# Tuning a nanobody against the DH domain of ARHGEF40

The starting design was a 122-residue nanobody, modelled against helices and a connecting loop in the DH domain of human Rho guanine nucleotide exchange factor 40.

Target sequence: AQQRLVSELIACEQDYVATLSEPVPPPGPELTPELRGTWAAALSARERLRSFHRTHFLRELQGCATHPLRIGACFLRHGDQFSLYAQYVKHRHKLENGLAALSPLSKGSMEAGPYLPRALQQPLEQLTRYGRLLEELLREAGPELSSECRALGAAVQLLREQEARGRDL

Starting nanobody: ELQLVESGGGLVQAGGSLTVSCAASGRTSGIVIMAWSRQAPGKERELVAGIWGGVVIHYADTVKGRFTISRDNAKNTLYLQMNSLKPEDTAMYYCAAVVLEGWSTGYTTDYWGQGTQVTVSG

In silico complex, binder last:
């Protein structure tokens, strides 16, 4: 079961790198200058995440393919890079709120309004997926205070904190 | 300077129930594991239950189905509800916390309370 979870994580990381490399549709003309600035900030944060995941993190996960419990340490070594997710969550949250305020449905219209493209939702979805997979790996590891299980516990906490902090920024 | 103070221990008859508590104070940031361990006379300390990453709960096989661990984050308090107690559960119960000192280094520091005695007569 541990081996299956690590294989899933590596495959998930490969897919994530590929999707982060896909072009993002440009914003529509209806966005205010403030929302366009937030859109640009989200794209910049997304590019920083793509660079990190493509050039470093995928390779580190692949190096743990035969040692599943070492995955926690991989996340911890890059805690500063994962802190970029809090900034991304902040930008996405501001965009969602701003786009909702422009929606014709919020003004009583049945017309479709502007929406956040899926390409800008991917980093939050991936953050959630990492958390879920690491929690499952911890459940498979059992009740131990080994250095590997401590690192996994810390990695789960790291990921949960990025979403929470992003909402508060 | 994290401090852990256990309470709620005492004498209880076999089959009874008891809840022990652990209040965390001082520096509480960075806690990544909270757990209960116990040490019976003449025996080594053993892990009883713990919460990893704030969400993943484990129990020792000897207490599964009888003990429940929980945490109140607002009060920084860890609980262990012990039901169907047996004389074999008699031990000093210790609260432990593992604190991550820095993300990039991965170093952790363990903090322990002074313990609370649970005695099960029967």
């Amino acid at each position: 079961a541990q081996q299956r979870l690590v294989s899933e994580l590596i495959a998930c990381e490969q897919d994530y790198v590929a999707t982060l490399s896909e072009p993002v549709p440009p914003p529509g003309p209806e966005l205010t200058p403030e929302l366009r600035g937030t859109w640009a900030a989200a794209l910049s944060a997304r590019e920083r995440l793509r660079s990190f995941h493509r050039t470093h993190f995928l390779r580190e996960l692949q190096g743990c393919a035969t040692h599943p419990l070492r995955i926690g340490a991989c996340f911890l070594r890059h805690g500063d890079q994962f802190s970029l997710y809090a900034q991304y969550v902040k930008h996405r949250h501001k965009l969602e709120n701003g786009l909702a305020a422009l929606s014709p449905l919020s003004k009583g219209s049945m017309e479709a309004g502007p929406y956040l493209p899926r390409a800008l939702q991917q980093p939050l979805e991936q953050l959630t997926r990492y958390g879920r997979l690491l929690e499952e790996l911890l459940r498979e590891a059992g009740p131990e205070l080994s250095s590997e299980c401590r690192a996994l516990g810390a990695a789960v906490q790291l990921l949960r904190e990025q979403e929470a902090r992003g909402r508060d920024l | 300077e994290l401090q852990l103070v256990e309470s709620g221990g005492g004498l209880v008859q076999a089959g009874g129930s008891l809840t022990v508590s652990c209040a965390a104070s001082g520096r509480t940031s960075g806690i990544v594991i909270m757990a209960w361990s116990r040490q019976a006379p003449g025996k080594e300390r053993e892990l009883v239950a713990g919460i990893w990453g704030g969400v993943v709960i484990h129990y020792a096989d000897t207490v599964k189905g009888r003990f429940t661990i929980s945490r109140d984050n607002a009060k920084n308090t860890l609980y262990l509800q012990m039901n169907s107690l047996k004389p074999e559960d008699t031990a000093m119960y210790y609260c432990a916390a593992v604190v991550l000192e820095g993300w990039s280094t991965g170093y952790t520091t363990d903090y322990w309370g002074q313990g609370t005695q649970v005695t099960v007569s029967g």

All structures and binding outcomes here were computed, with no experiment behind them. Numbering runs sequentially along each chain and follows no antibody scheme.

In the binder's CDR2, Trp52 and His58 lay against the target loop around Pro143, while Val55 and Val56 rested on the helix bearing Glu135. CDR1 touched target Leu145, Arg150 and Ala154. In CDR3, Asp110 formed a salt bridge with target Arg150, and Trp103 reached target Leu76 and Leu158.

## 1. Val55Ile and Tyr107Asp

The model said Val55Ile with Tyr107Asp weakened the interface. Ile55 kept valine's contacts with target Glu135 and Arg160, and binder position 107 had no steady partner either way. Binder Val98 lost its packing against target Arg150, but the substituted sites themselves explained little.

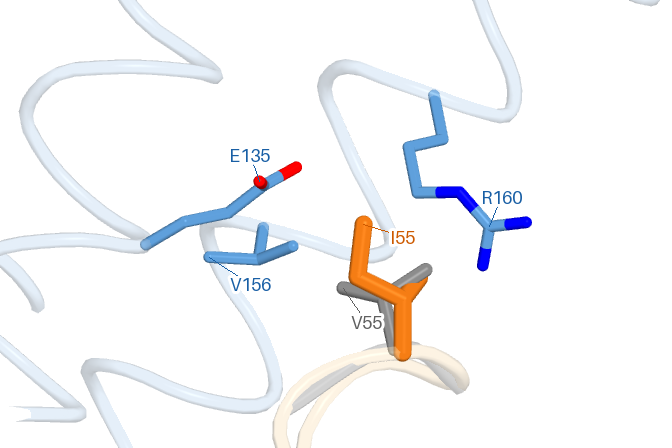
Val55Ile near target Glu135, Val156 and Arg160, with the old side chain gray, the new one orange and target residues blue. Each close-up shows one of several predicted models, with close polar atoms joined by dashes; the text goes by what most predictions agree on, which may be fewer bonds.

## 2. Ile33Met and Val55His

The binder was changed by Ile33Met and Val55His, and predicted binding suffered. Met33 kept target Leu145 but lost Arg150, while His55 traded packing on target Glu135 and Arg160 for a hydrogen bond to Glu135. Binder Trp52 slipped from target Pro143 and Glu144 toward Cys149 and Arg150, which may have outweighed the new bond.

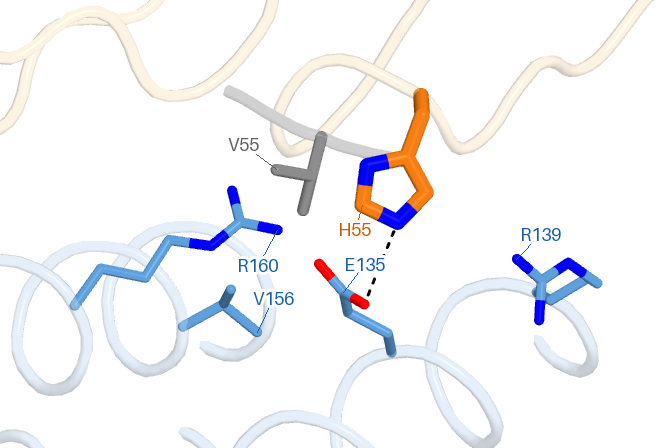
Val55His with target Glu135, Arg139 and Arg160.

## 3. Gly53Thr, Trp103Met and Ser104Val

As a result of Gly53Thr, Trp103Met and Ser104Val, predicted affinity fell. Thr53 added hydrogen bonds to target Glu135 and Arg160, and Val104 met target Asp80. However, position 103 exchanged the target's leucines for charged Glu161 and Arg165, probably poorer company for a nonpolar side chain. Binder Trp52 again lost its hydrogen bond to the target's Glu144 backbone.

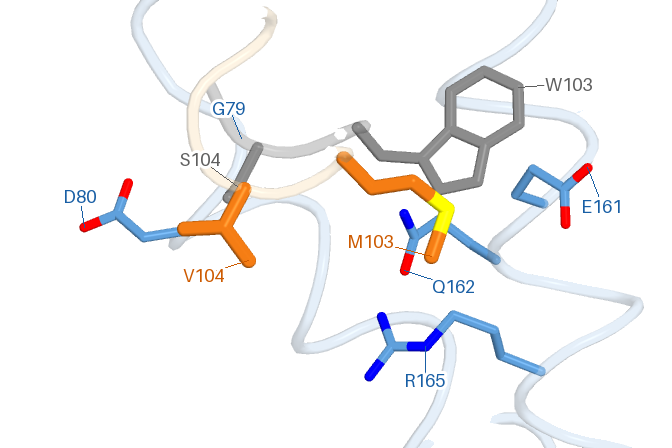
Trp103Met and Ser104Val with target Asp80, Glu161 and Arg165.

## 4. Thr105Ser and Thr108Val

According to the model, Thr105Ser with Thr108Val greatly weakened the interface. The nanobody could no longer be placed reliably. Thr105 had lacked a steady contact and Thr108 had only grazed target Arg150, so the contacts did not explain so large a drop.

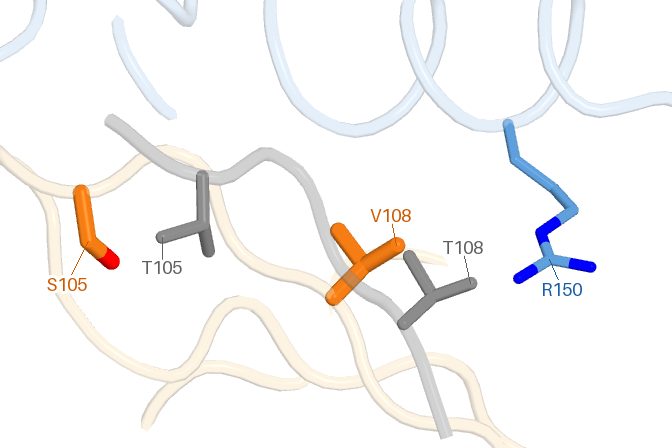
Thr108Val and Thr105Ser with target Arg150.

## 5. Val55Ile, Trp103Gly and Thr109Phe

The binder received Val55Ile, Trp103Gly and Thr109Phe, and a slight improvement in predicted binding followed. Phe109 put a hydrophobic ring on target Leu145, where threonine had made no lasting contact. Gly103 gave up tryptophan's packing, and Ile55 retained only target Glu135.

The pose shifted, letting the binder's Thr108 backbone hydrogen-bond to target Arg150, although binder Ile33 and His58 lost contacts. All three substitutions were carried forward in the new running best.

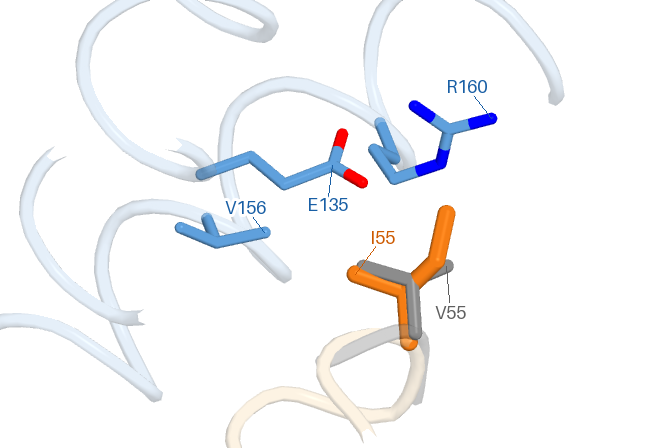
Val55Ile with target Glu135, Val156 and Arg160.

## 6. Tyr107Asp and Thr108Val

With Tyr107Asp and Thr108Val, much predicted affinity was lost. Tyr107 had brushed target Leu145, and Thr108 had bonded to target Arg150 through its backbone. Valine offers the same backbone, so it was unclear why no dependable pose emerged.

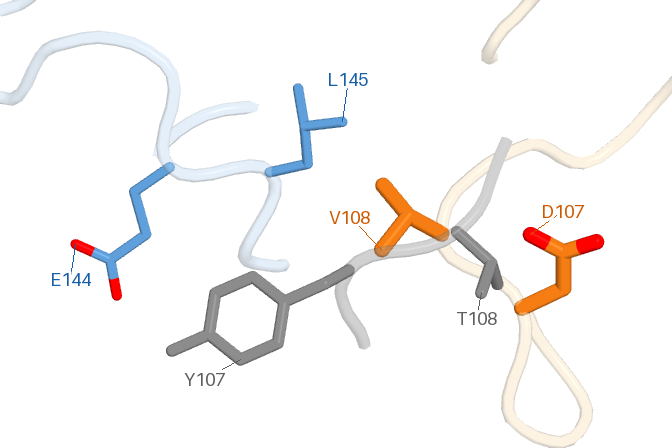
Thr108Val and Tyr107Asp with target Glu144 and Leu145.

## 7. Trp52Tyr and His58Asn

The model indicated that Trp52Tyr with His58Asn severely weakened the interface, leaving the placement uncertain. Both original rings had packed on the target loop, with Trp52 bonding to the backbone of target Glu144 and His58 to that of target Gly142. Tyrosine and asparagine can also form hydrogen bonds, but perhaps lacked the shape and reach for these.

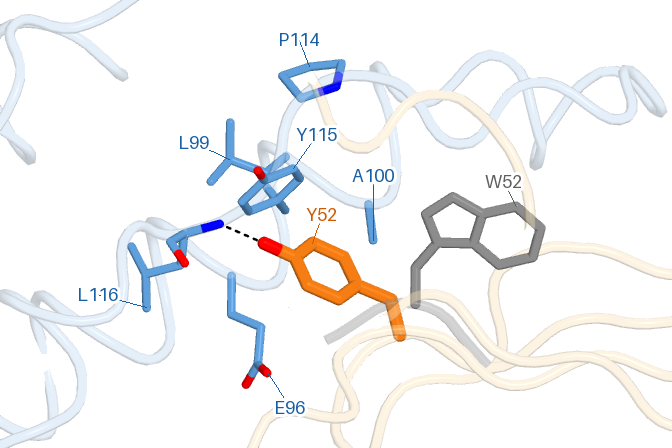
Trp52Tyr with target Glu96, Leu99 and Tyr115.

## 8. Val32Tyr, Ile55His, Ser104Gln and Gly106Phe

The binder was altered by Val32Tyr, Ile55His, Ser104Gln and Gly106Phe. Predicted binding was badly impaired, with no trustworthy pose. Val32 had packed on target Arg150 and Ala154, Ile55 had touched target Glu135, and Ser104 had been free. Gly106 had skimmed target Leu145, Ser146 and Arg150, so rings at binder positions 32 and 106 may have crowded the site.

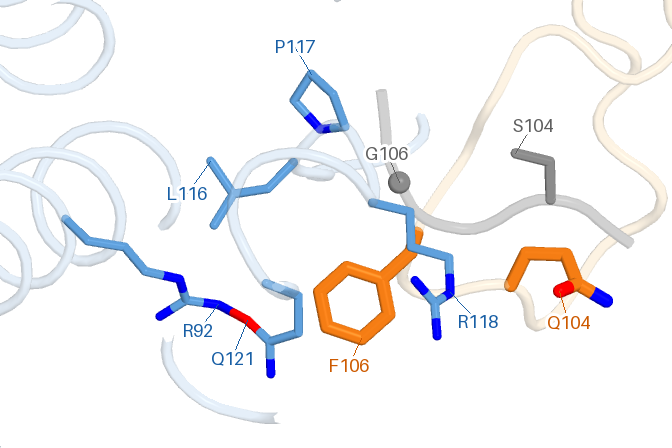
Gly106Phe and Ser104Gln with target Arg92, Pro117 and Arg118.

## 9. Val98Glu and Tyr107Met

Following Val98Glu and Tyr107Met, computed affinity dropped sharply, and the pose became unreliable. Val98 had rested against target Arg150, while Tyr107 had made only glancing contact. Glutamate might seem a natural partner for arginine, but binder Asp110 already filled that role, and a second nearby acid may have been costly.

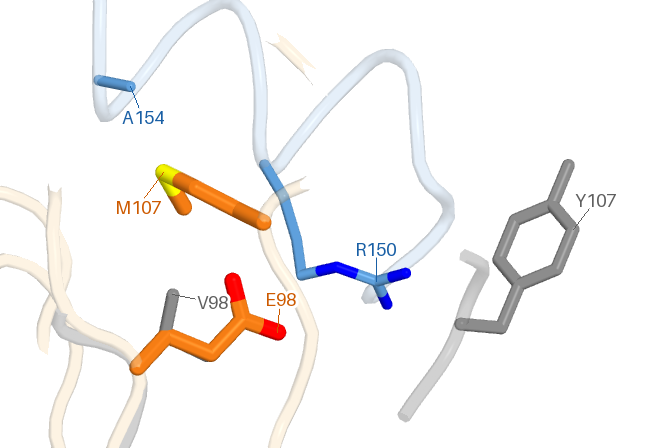
Tyr107Met and Val98Glu with target Arg150 and Ala154.

## 10. Ile31Gln, Tyr107Lys and Thr108Tyr

In the model, Ile31Gln, Tyr107Lys and Thr108Tyr made the interface far weaker, without a convincing placement. Ile31 and Thr108 had made backbone hydrogen bonds to target Gln157 and Arg150, respectively. A bulky Tyr108, or a positive Lys107 near that arginine, could have disturbed the arrangement.

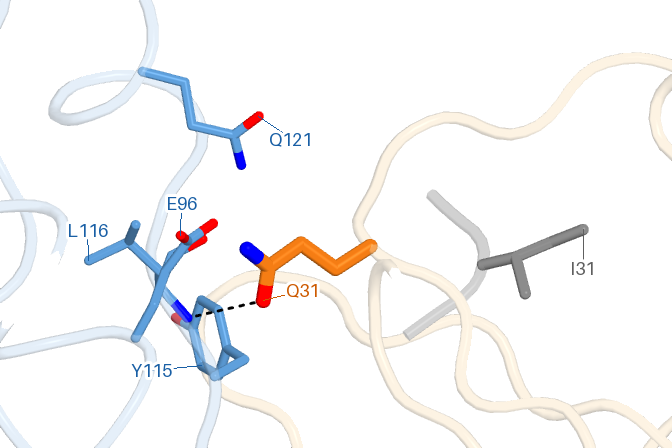
Ile31Gln with target Glu96, Tyr115 and Gln121.

## 11. Thr105Tyr and Gly106Leu

The binder took on Thr105Tyr and Gly106Leu, with essentially no net effect on predicted binding. Both positions had lightly touched target Ser146 and Arg150, but the pose was now different. Tyr105 packed on a patch including target Leu31 and Trp39 and bonded to target Glu30, while Leu106 met target Ala112 and Gly113. The new site offered no advantage, and the running best stayed.

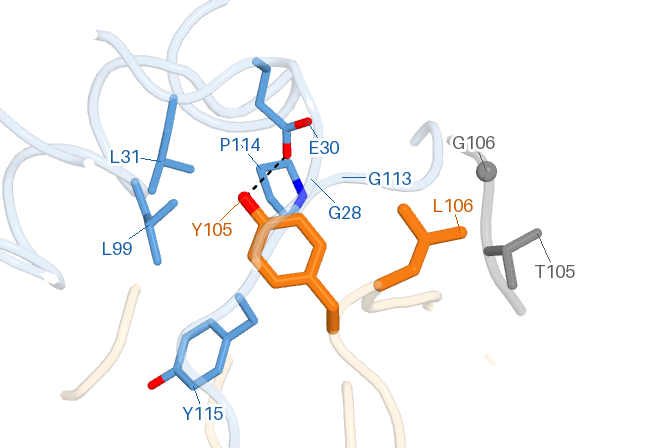
Thr105Tyr and Gly106Leu with target Glu30, Leu31 and Gly113.

## 12. Ile31His and His58Leu

As a result of Ile31His and His58Leu, expected affinity fell steeply, and no pose was credible. Leucine cannot reproduce histidine's hydrogen bond to the backbone of target Gly142, a plausible cause. Disruption of the backbone bond from binder position 31 to target Gln157 may also have contributed.

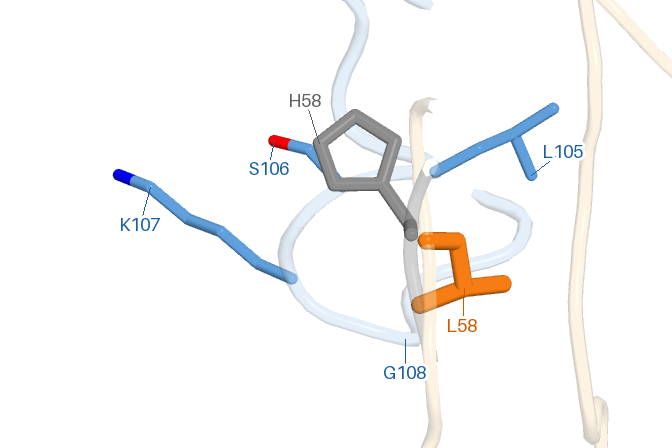
His58Leu with target Leu105, Ser106 and Lys107.

## 13. Ile31Val, Val98Ala, Ser104Gly and Thr108Val

The model said Ile31Val, Val98Ala, Ser104Gly and Thr108Val greatly strengthened the interface. Val31 and Val108 preserved the backbone bonds to target Gln157 and Arg150, and Gly104 had no steady partner. Ala98 eased away from that arginine, which gained hydrogen bonds to the backbones of binder Val99 and Gly102. Binder Leu100 also reached target Ala151.

A smaller residue at 98 and a flexible glycine may have let CDR3 close around the arginine, though no single substitution could be credited. All four entered the running best, including Thr108Val, previously part of two much poorer variants.

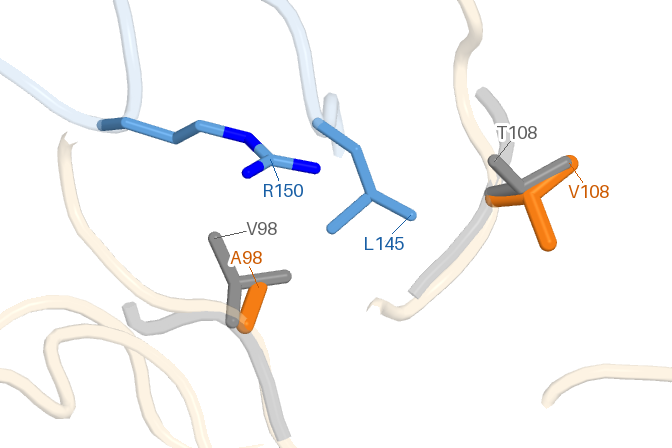
Thr108Val and Val98Ala with target Leu145 and Arg150.

## 14. Ile57Thr and Tyr107Asp

The binder was changed by Ile57Thr and Tyr107Asp, and predicted binding improved slightly. Position 57 had no steady contact before or after, and Asp107 gave up tyrosine's packing on target Ser146. Binder Leu47 regained target Pro143, while binder Gly102 lost its bond to target Arg150. These changes did not clearly explain the gain. Both substitutions joined the running best.

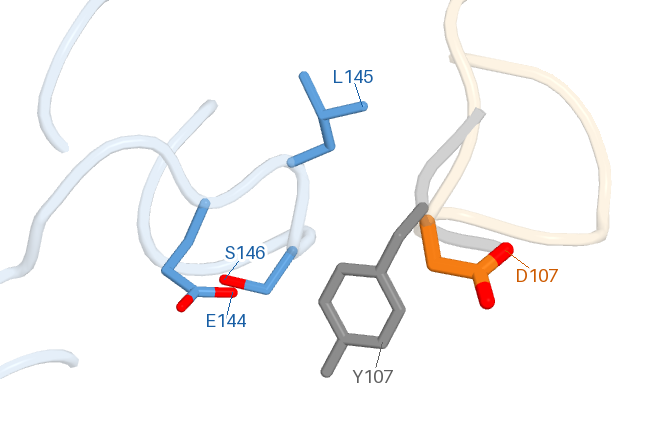
Tyr107Asp with target Glu144, Leu145 and Ser146.

## 15. Trp52Val and Gly53Asn

With Trp52Val and Gly53Asn, predicted affinity declined. Asn53 bonded to target Gln157 and the Gly153 backbone, which glycine had hardly touched. But small Val52 kept only target Leu138, losing Pro143 and Glu144, and the pose shifted. The new polar contacts apparently could not replace tryptophan's hold on the loop.

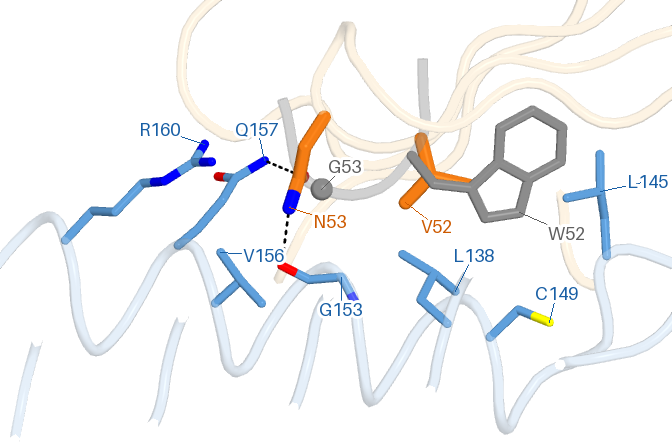
Trp52Val and Gly53Asn with target Leu138, Gly153 and Gln157.

## 16. Ile55Val and Val108Thr

The model suggested that the reversions Ile55Val and Val108Thr left the interface about as strong. Val55 touched target Arg160 as well as Glu135, and Thr108 kept the backbone bond to target Arg150. Either pair of these branched side chains seemed acceptable here, and the running best was retained.

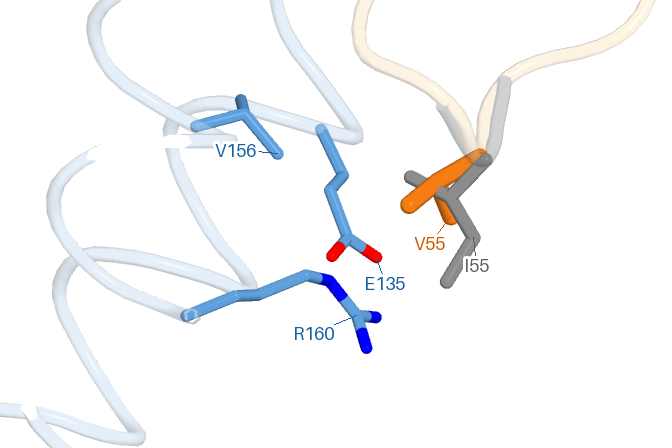
Ile55Val with target Glu135, Val156 and Arg160.

## 17. Trp52Tyr, Gly103Pro, Gly104Ser and Asp107Ser

The binder received Trp52Tyr, Gly103Pro, Gly104Ser and Asp107Ser. A large loss of predicted binding followed, with no reliable pose. Tyrosine may have failed to match Trp52's packing and hydrogen bond at the target loop. The CDR3 positions had made little or no contact, though replacing both glycines could have restricted the backbone.

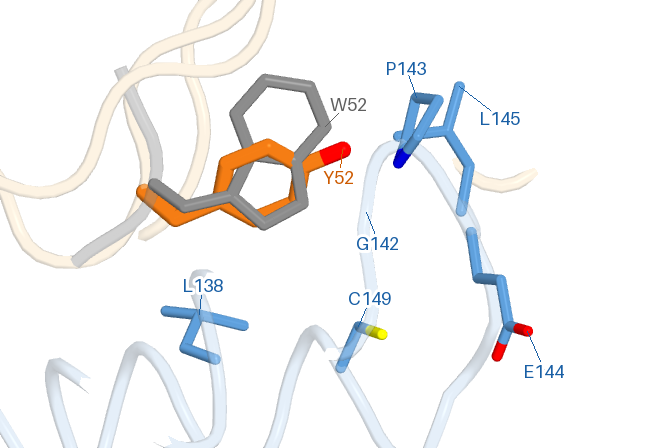
Trp52Tyr with target Leu138, Pro143 and Glu144.

## The final design and what this target wants

Variant 14 was the best overall, with a confidently modelled interface and far better predicted binding than the start. It carried Ile31Val, Val55Ile, Ile57Thr, Val98Ala, Trp103Gly, Ser104Gly, Tyr107Asp, Thr108Val and Thr109Phe.

Final nanobody: ELQLVESGGGLVQAGGSLTVSCAASGRTSGVVIMAWSRQAPGKERELVAGIWGGIVTHYADTVKGRFTISRDNAKNTLYLQMNSLKPEDTAMYYCAAAVLEGGGTGDVFDYWGQGTQVTVSG

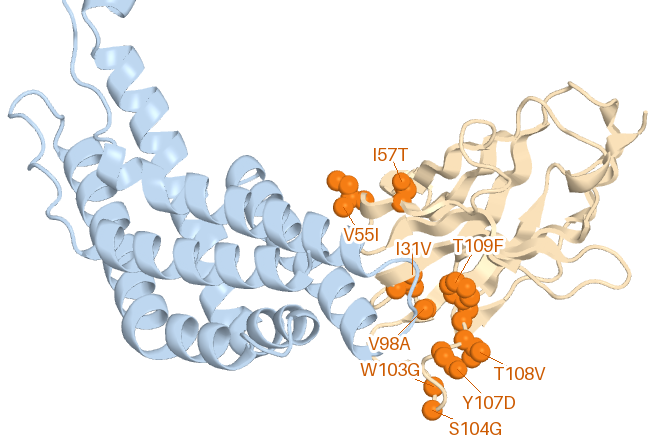
The final complex, with the target pale blue, the binder pale orange and side chains differing from the start as orange spheres.

The predictions favored binder Trp52 and His58, rings that both pack against the target loop and hydrogen-bond to its backbone. Around them, they favored nonpolar binder residues: valine or isoleucine at 55 and valine at 56 against target Glu135, Ile33 and Phe109 against target Leu145, and Val32 and Leu100 against target Ala154. Target Arg150 was best served by a salt bridge from binder Asp110 and backbone bonds from positions 99 and 108, in a CDR3 with small residues at 98, 103 and 104.

The predictions argued against replacing binder Trp52 or His58, and against histidine at 55, glutamate at 98 or polar residues at 31. Each was tried only alongside other substitutions, and context mattered: Tyr107Asp and Thr108Val appeared in poor variants as well as in the best one.